# Designing a minibinder against aminodeoxychorismate lyase

The target is aminodeoxychorismate lyase from Porphyromonas crevioricanis, or possibly one domain of it. Its binding site combines a strand with a short helix and the loops on either side of that helix. The binder is a 77-residue miniprotein. All structures and binding effects here are predicted in silico, not measured.

Target sequence: MRLLLETIRLDNGQALSINFHLERMLRSIAPHPLPPLPNIESLCPPQLRHGRAKCRLIYTAQAVEEIQFSSYSPKTIRSLRIVEAPAGLNYRNKWADRSSLEALKDGCAEDEDILLCHNGLISDVSYANILLSTKKDPANFCYTPRLPLLVGTHLTRLNGQLQTRDISVDDLLRNYHSLTLLNAMLDIGEVQIQIDRIH

Starting binder: MEKKETRPKYVLDSDGNPVLFEVTATLEPDPEKPGKFKLKKADFKLYDLEEGPISPEEAEEAKKQGVKNNEEFFKNL

This is the structural model for those sequences.
């Protein structure tokens, strides 16, 4: 049985977007029903109930195997390295084993991540979807790749508010202003990377 | 520098049934309080149920103490 992962944000001890996480879990284990689930808010250690905390819920169709809590601060990412996704990279479900993605980061600096592309079209960084702003409206992050590697729960939450696009590497480098990371843990704009830091 | 405290703990699932987890608290030195530690992370791993039967009293206590037992464990670190 392959282990699956949900990364759930808690703000001041309150779990965000739990219904979107449950929906992704159901899709990932279909046609099985959800396993019995502990209440993550009641399990969160009291020391982590102030500020932003991360809960990693590791599960199968049969059981919740592991629940991890830690305080959360966004990683500092200052640059991206464009990498063609290898043939056979399969991340349709959010697998707990991230070794295939981590291997692609070989040679990256500590403040550098990969930006995946497939057939020349931009998709995701290693742990987040992306939103883009244009040079004409640089503060407005409303564009996102049409075909992400993995549809994050935050991206799902924004359905109907974003413009999906096929974005080539050349188009990205010429026509966009900056990129922000989007996942369950991050607010829009909180981690921004300028296009001239993408190579 | 890091230290770990581990013990088994019953946790109620969404059906109200006790499930046994091994709970590990990882502590790191607190830079604001020299000589003291703060909680870095907590891991709840599903425990092997072959370790032995729980008594009816232990099961009922787990249902009553789920949140409290969790808080007491971390409070006393």
């Amino acid at each position: 049985m392959r282990l699956l992962l949900e990364t759930i944000r808690l703000d001041n001890g309150q779990a965000l977007s739990i219904n979107f996480h449950l929906e992704r879990m159901l899709r990932s284990i279909a046609p099985h029903p959800l396993p019995p689930l502990p209440n993550i808010e009641s399990l969160c250690p009291p020391q982590l109930r102030h500020g932003r905390a991360k809960c990693r819920l590791i599960y199968t169709a049969q059981a919740v195997e592991e629940i991890q809590f830690s305080s959360y601060s966004p990683k500092t990412i200052r640059s991206l390295r464009i990498v063609e996704a290898p043939a056979g990279l399969n991340y349709r479900n959010k697998w707990a084993d991230r070794s295939s993605l981590e291997a692609l980061k070989d040679g990256c600096a500590e403040d550098e991540d990969i930006l995946l592309c497939h057939n020349g079209l931009i998709s995701d960084v290693s742990y987040a979807n992306i939103l883009l702003s244009t040079k004409k409206d640089p503060a407005n992050f409303c564009y996102t790749p049409r075909l992400p590697l993995l549809v994050g729960t935050h991206l799902t939450r924004l359905n109907g508010q974003l413009q999906t696009r096929d974005i080539s590497v050349d188009d990205l480098l010429r026509n966009y202003h900056s990129l922000t990371l989007l996942n369950a843990m991050l607010d829009i704009g909180e981690v921004q990377i300028q296009i001239d830091r993408i190579h | 520098m890091e230290k770990k405290e581990t013990r088994p703990k019953y946790v109620l699932d969404s059906d109200g049934n006790p499930v046994l987890f091994e709970v590990t608290a990882t502590l790191e030195p607190d830079p604001e309080k020299p000589g003291k530690f703060k909680l870095k992370k907590a891991d709840f791993k599903l425990y092997d149920l072959e370790e032995g039967p729980i008594s009816p009293e232990e099961a009922e206590e787990a249902k009553k103490q789920g949140v409290k037992n969790n808080e007491e464990f971390f409070k006393n670190l």

The target's strand runs from A63 to S71, and its helix includes S42 and L43, flanked by loops at P36 to N39 and C44 to R49. Binder strand 3 pairs with the target's strand through backbone hydrogen bonds. The binder's first two strands lie near the first loop, and its helix 2 meets the second. Each step modifies the current lead, meaning the best design so far, initially the starting binder.

## The paired strands and their flanks

Step 1 substitutes F to K at position 44 and K to T at position 45, both in binder strand 3. Relative to the current lead, the pair seems to strongly disfavor predicted complex formation. In the lead, binder F44 rests on target L43 and F69, and binder K45 on target E66. The variant has no reliable pose. Placing a charge on that hydrophobic patch is a plausible cause, though the substitutions are not separated.

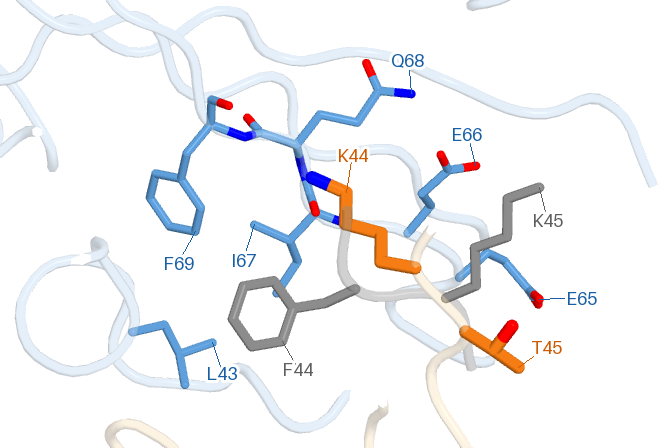
F to K at position 44 and K to T at position 45, overlaid on the earlier pose near target L43, E66, I67 and F69, with old side chains gray, new ones orange and target residues blue. Here and below, any dashes link polar atoms that lie close in one sampled model; some don't hold up in repeat predictions, and the text doesn't count them.

Step 2 makes K to H at position 41 and A to S at position 42 in strand 3, with E to F at position 71 in helix 2. Against the current lead, this likely loses on predicted binding. Binder H41 adds contact with target Q68, and binder S42 keeps the backbone bond to target F69. However, binder F71 gives up the glutamate's salt bridge to target R49 and its contact with P46, while binder F74 leaves target P45 and P46. The loosened helix may outweigh the gains along the strand.

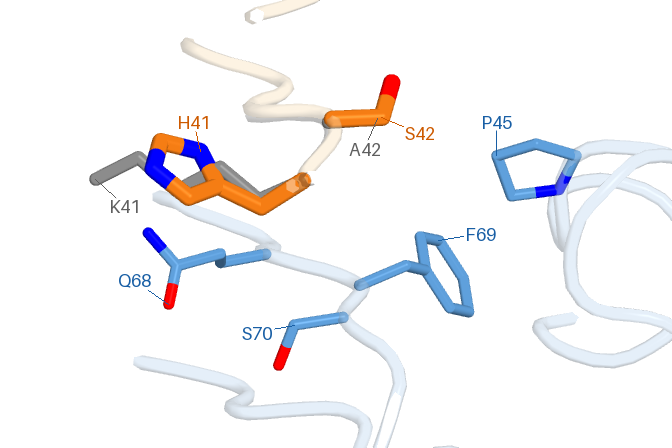
A to S at position 42 and K to H at position 41, with target P45, Q68, F69 and S70.

Step 3 makes V to I at position 19 in strand 2 and F to Y at position 44. The variant is predicted to bind more strongly than the current lead. The longer binder I19 reaches target P36. Binder Y44 keeps the aromatic contacts with target L43 and F69, adds I67, and gains a hydrogen bond to the L43 backbone, presumably through its hydroxyl. Either substitution could help, even though binder S14 loses a hydrogen bond and packing at target L37. Both are carried forward.

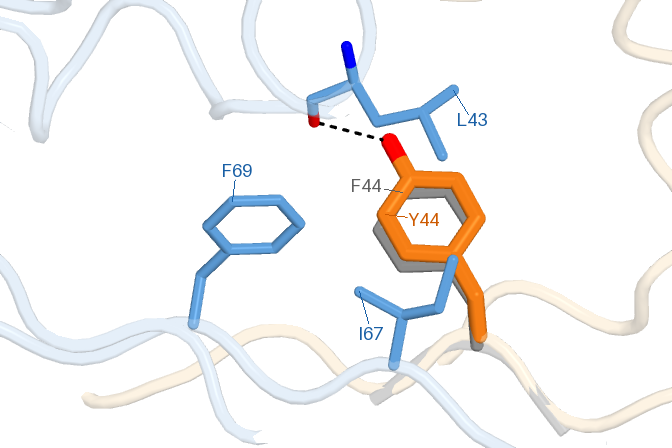
F to Y at position 44, with target L43, I67 and F69.

Step 4 makes P to F at position 8 in strand 1 and V to I at position 67 in a binder loop. Together they seem to strongly disfavor predicted complex formation relative to the current lead. Neither original residue touches the target steadily, yet the variant cannot be placed with confidence. The contacts do not explain this.

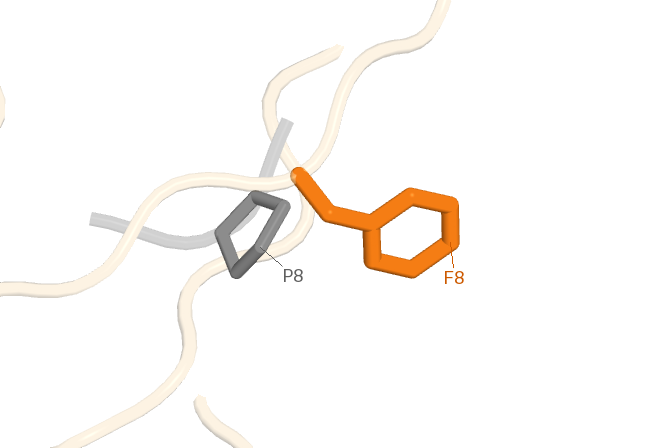
P to F at position 8, overlaid on the earlier pose, with no target residue close enough to draw.

Step 5 makes D to E at position 13 in strand 1 and F to L at position 21 in strand 2. The variant likely loses to the current lead on modelled binding. Binder E13 lacks the aspartate's contact with target P36, and binder L21, like the phenylalanine before it, only grazes the target. Binder I19 also leaves target P36, and binder V11 leaves target L43. Extra packing by binder L46 along the target's strand apparently does not compensate.

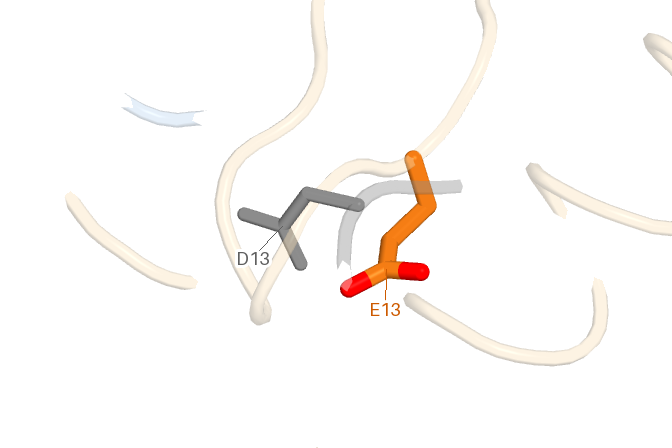
D to E at position 13, with the old binder overlaid on the new pose and no target residue close enough to draw.

## Strand 3 over the hydrophobic patch

Step 6 makes D to E at position 43, Y to V at position 44 and L to R at position 46. Predicted binding is far weaker than for the current lead. Binder V44 keeps its backbone bond to target I67 but loses the tyrosine's packing and its hydrogen bond to target L43. Binder E43 remains near a like charge, target E66, while binder R46 keeps the pairing with target E65 and adds A63. The strands still pair, which suggests that pairing alone is not enough.

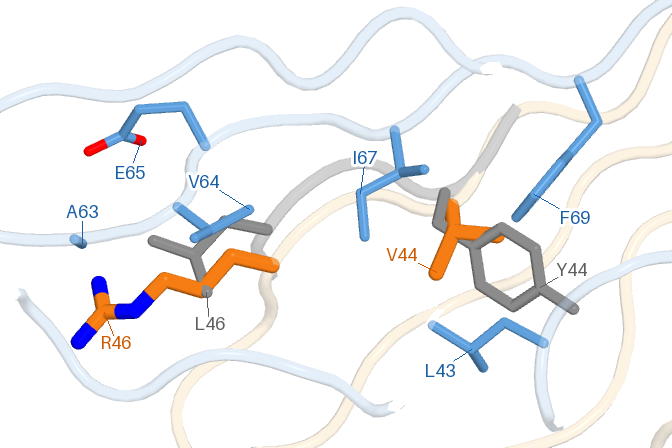
Y to V at position 44 and L to R at position 46, with target L43, A63, E65, I67 and F69.

Step 7 makes L to I at position 39, also in strand 3, and Y to L at position 44. Relative to the current lead, these seem to strongly disfavor modelled complex formation. Binder I39 touches the same target residues as leucine: P45, Q47 and L48. Binder L44 still reaches target L43 and F69 but loses packing on I67 and the hydrogen bond to L43. Position 44 is thus the likelier cause, hinting that hydrophobicity cannot replace the ring and hydroxyl.

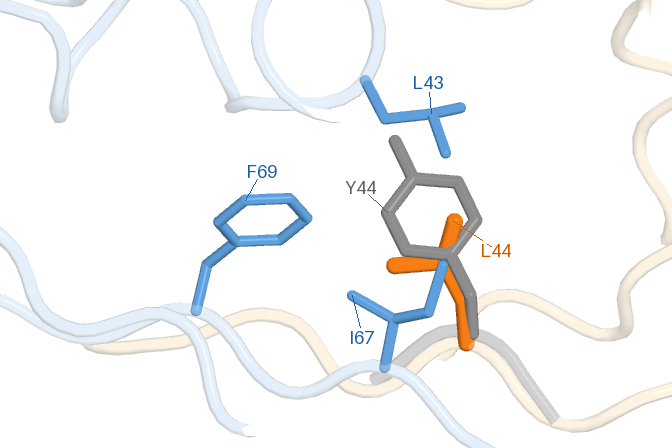
Y to L at position 44, with target L43, I67 and F69.

Step 8 makes A to K at position 42 and E to T at position 71. Against the current lead, this likely loses heavily on predicted binding. No dependable pose emerges. In the lead, binder A42 sits against target P45, where a long, charged chain may fit poorly. Threonine also removes the charge that pairs binder E71 with target R49, so either could be responsible.

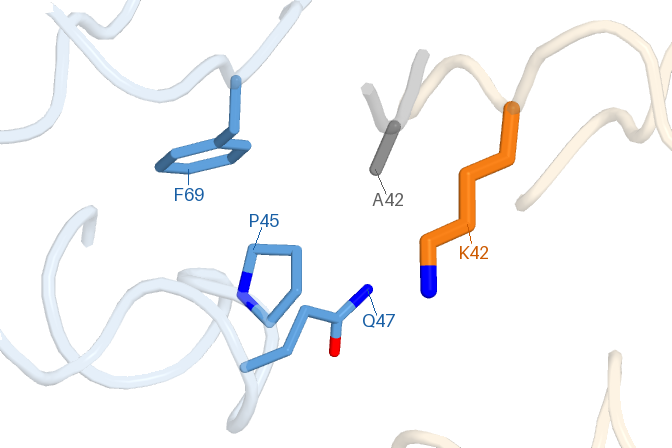
A to K at position 42, with target P45, Q47 and F69.

Step 9 makes Y to V at position 44, E to V at position 71 and F to M at position 74, the last two in helix 2. The variant is expected to bind far less strongly than the current lead. Binder V44 does touch target L43, I67 and F69 this time, but lacks the hydrogen bond to L43. Neither new helix residue holds a steady contact, and binder L46 loses its backbone bond to target E65. Several anchors weaken at once, so none can be singled out.

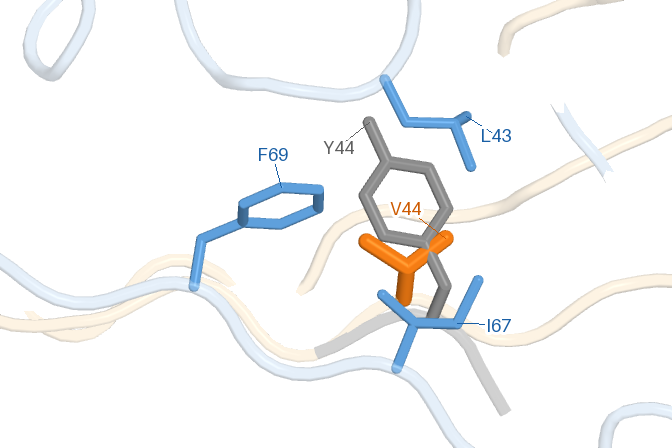
Y to V at position 44, with target L43, I67 and F69.

## The target's loops and the strand beside them

Step 10 makes S to N at position 14 and L to P at position 49, both in binder loops, and K to R at position 38 in strand 3. Relative to the current lead, the set seems to favor predicted complex formation. Binder N14 keeps the main-chain bond to target L37 and restores a second hydrogen bond to that backbone, a task well suited to an amide. Binder N70 gains a bond to the backbone of target C44. Binder R38 and P49 have no steady target contact, though they may contribute indirectly. All three are carried forward. In this new lead, binder E71 touches target P46 without the earlier salt bridge.

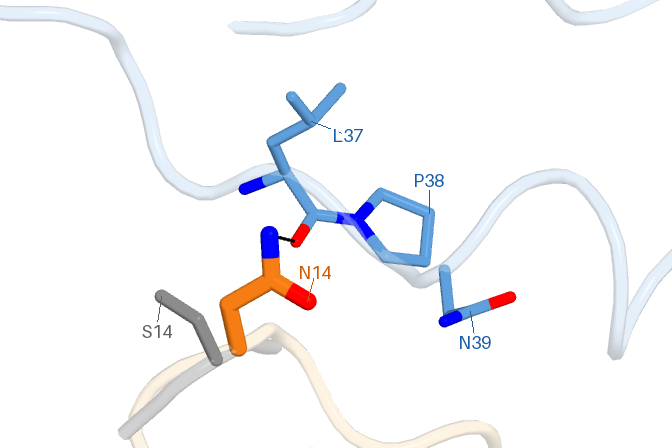
S to N at position 14, with target L37, P38 and N39.

Step 11 makes K to G at position 41 and E to K at position 71. This likely loses to the current lead on computed binding. Binder G41 gives up packing on target S70 and only brushes L48 and F69; glycine also tends to destabilize strands. Binder K71 still touches target P46 but brings a positive charge near R49, which may repel it. The bond from binder N70 to target C44 disappears.

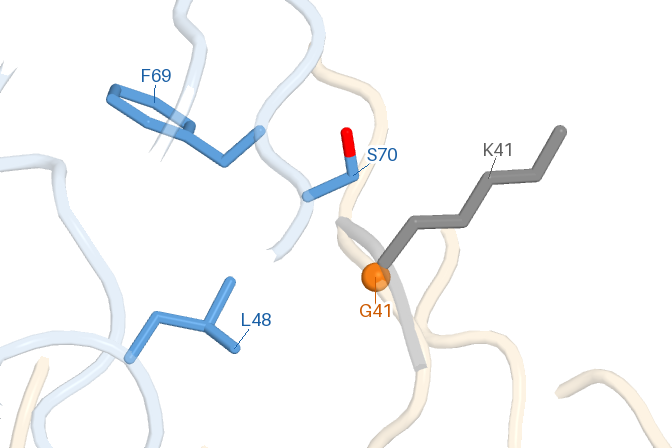
K to G at position 41, with target L48, F69 and S70.

Step 12 makes L to R at position 39, K to R at position 41 and L to Y at position 46. Predicted binding is much weaker than for the current lead, and the pose is uncertain. In the lead, binder L39 nestles against target P45, Q47 and L48, binder K41 against target S70, and binder L46 against target V64 and E65. Arginine may suit the largely nonpolar first site poorly, but crowding by the other substitutions is also possible.

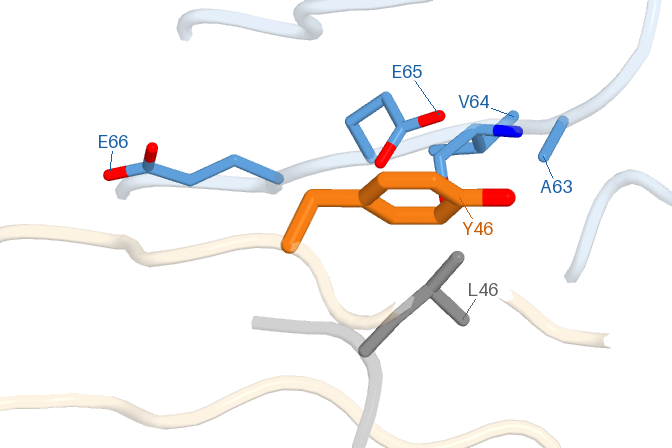
L to Y at position 46, overlaid on the earlier pose near target A63, V64, E65 and E66.

Step 13 makes Y to N at position 44, K to L at position 45 and E to S at position 71. These seem to strongly disfavor predicted complex formation relative to the current lead. No trustworthy pose is available to inspect. The variant removes the binder's ring from target L43, I67 and F69, a positive charge beside target E66, and the glutamate touching target P46. A small, polar asparagine probably covers the hydrophobic patch poorly.

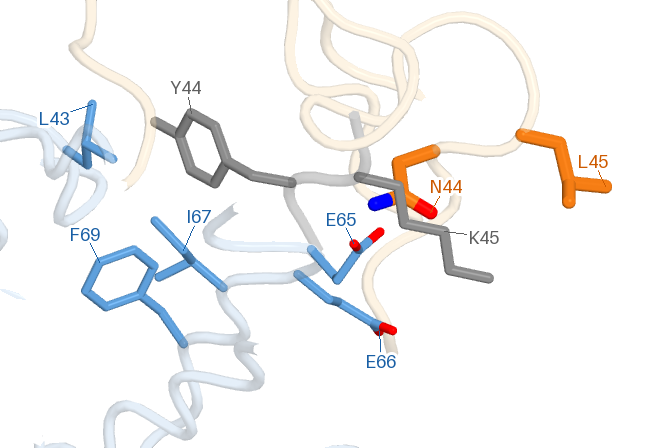
Y to N at position 44 and K to L at position 45, overlaid on the earlier pose near target L43, E66, I67 and F69.

Step 14 makes D to T at position 13, E to Q at position 71 and F to L at position 74. Against the current lead, this likely loses by a wide margin on predicted binding. Binder T13 keeps target P36 and adds L37. However, binder Q71 and L74 lose steady contact with the target, and binder N70 loses its bonds to target S42 and C44. Disengagement of helix 2 is the likely explanation.

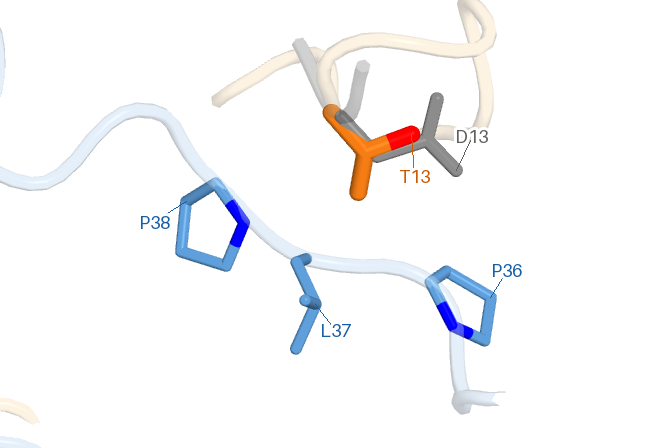
D to T at position 13, with target P36, L37 and P38.

## Around target P45 and F69

Step 15 makes K to Y at position 41 and E to Y at position 71. The variant is predicted to bind less strongly than the current lead. Binder Y41 touches target Q68 as well as S70, and binder Y71 retains target P46. Binder D43 trades packing on target E66 for a hydrogen bond to Q68. Meanwhile, binder Y44 loses packing on target I67, and binder N70 its bond to target C44. The new rings may be accommodated at the expense of existing contacts.

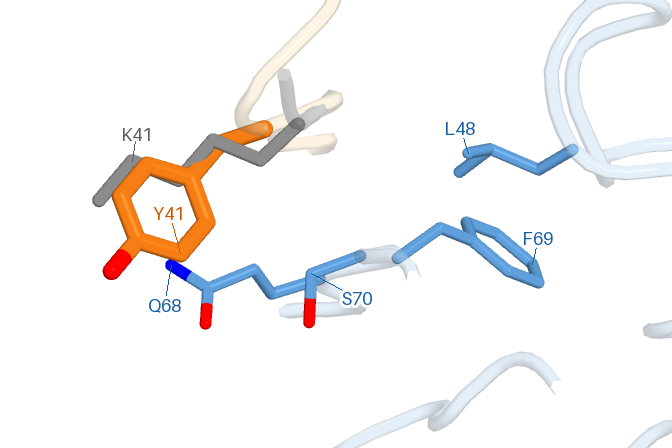
K to Y at position 41, with target L48, Q68, F69 and S70.

Step 16 makes L to A at position 39, K to E at position 41 and A to K at position 42. Relative to the current lead, they seem to strongly disfavor modelled complex formation. The pose is unresolved. Alanine removes most of the side chain that meets target P45, Q47 and L48, and the charge facing target S70 is reversed. As in step 8, a lysine at binder position 42 accompanies a large loss, though it is never tested alone.

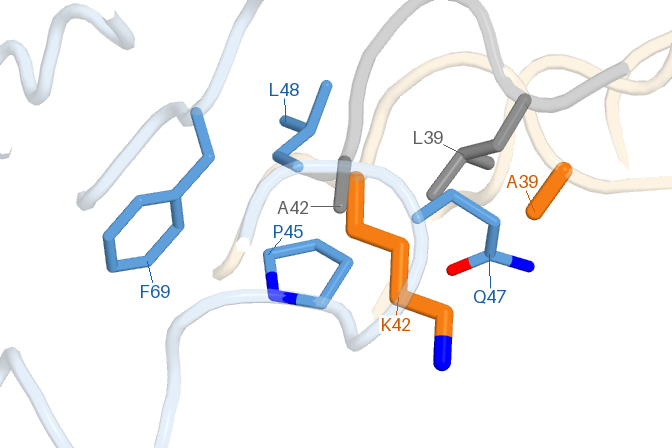
A to K at position 42 and L to A at position 39, with target P45, Q47, L48 and F69.

Step 17 makes N to Y at position 14 and A to I at position 42. This likely ties with the current lead on predicted binding. Binder Y14 exchanges one hydrogen bond for packing on target L37, P38 and N39, while binder I42 packs against target F69 as well as P45. Binder F74 gains target L43 and C44, but helix 2 loses its bonds to target C44 and Q47. Gains and losses appear to balance, and the lead is unchanged. Position 42 can apparently accept more bulk if it is nonpolar.

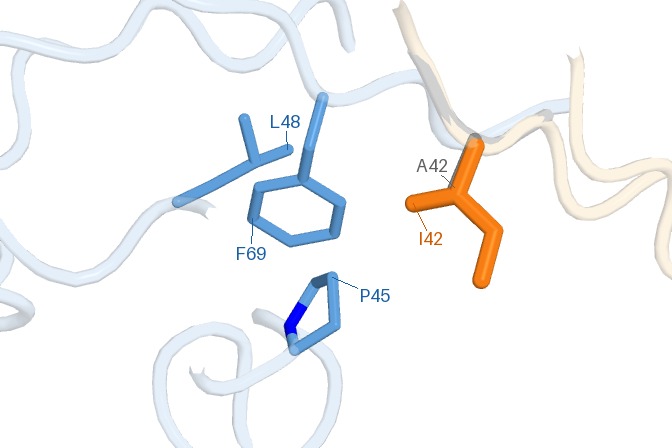
A to I at position 42, with target P45, L48 and F69.

Step 18 makes K to Q at position 45 and F to W at position 74. The variant is expected to bind far less strongly than the current lead. Binder Q45 loses the contact with target E66. Binder W74 leaves target P45, P46 and Q47 for F69, and the whole pose shifts. The larger ring may not fit the phenylalanine's site, although the lost charge could also matter.

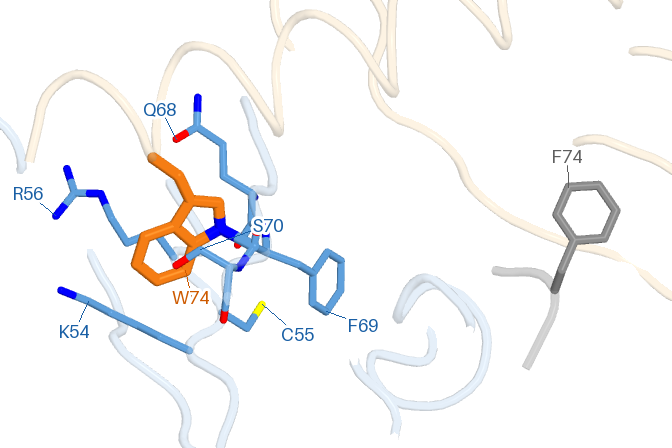
F to W at position 74, with the old binder overlaid on the new pose, near target K54, R56, Q68 and F69.

## The resulting interface

The best design is the lead from step 10. It carries S to N at position 14, V to I at position 19, K to R at position 38, F to Y at position 44 and L to P at position 49. Its predicted binding is far better than the starting binder's, and its interface is modelled with confidence.

Final binder: MEKKETRPKYVLDNDGNPILFEVTATLEPDPEKPGKFRLKKADYKLYDPEEGPISPEEAEEAKKQGVKNNEEFFKNL

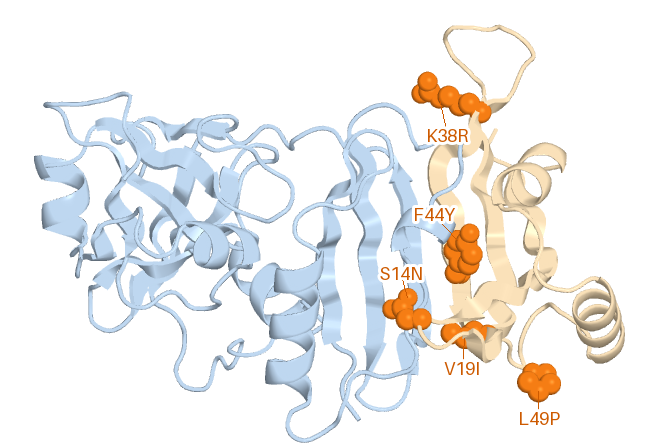
The whole final complex, with the target pale blue, the binder pale orange and side chains that differ from the start as orange spheres.

The predictions favor a strand that pairs through binder positions 42, 44 and 46 with target F69, I67 and E65. At its center they favor binder Y44, which covers target L43, I67 and F69 and hydrogen bonds to the L43 backbone. Around it, they favor leucine at binder positions 39 and 46, a nonpolar alanine or isoleucine at 42, and lysines at 41 and 45, the latter beside target E66.

At the target's first loop, the predictions favor binder D13 and I19 against P36, and a hydrogen-bonding asparagine at binder position 14, where tyrosine also appears acceptable. At the target's helix and second loop, they favor binder N70 for backbone bonds, E71 near the target's positive R49, and F74 against target P45 and P46.

They weigh against nonaromatic residues at binder position 44, positive charge at 39, 42 or 71, and replacing F74, whether with something smaller or larger. Because every step combines substitutions, these preferences for individual positions remain inferences.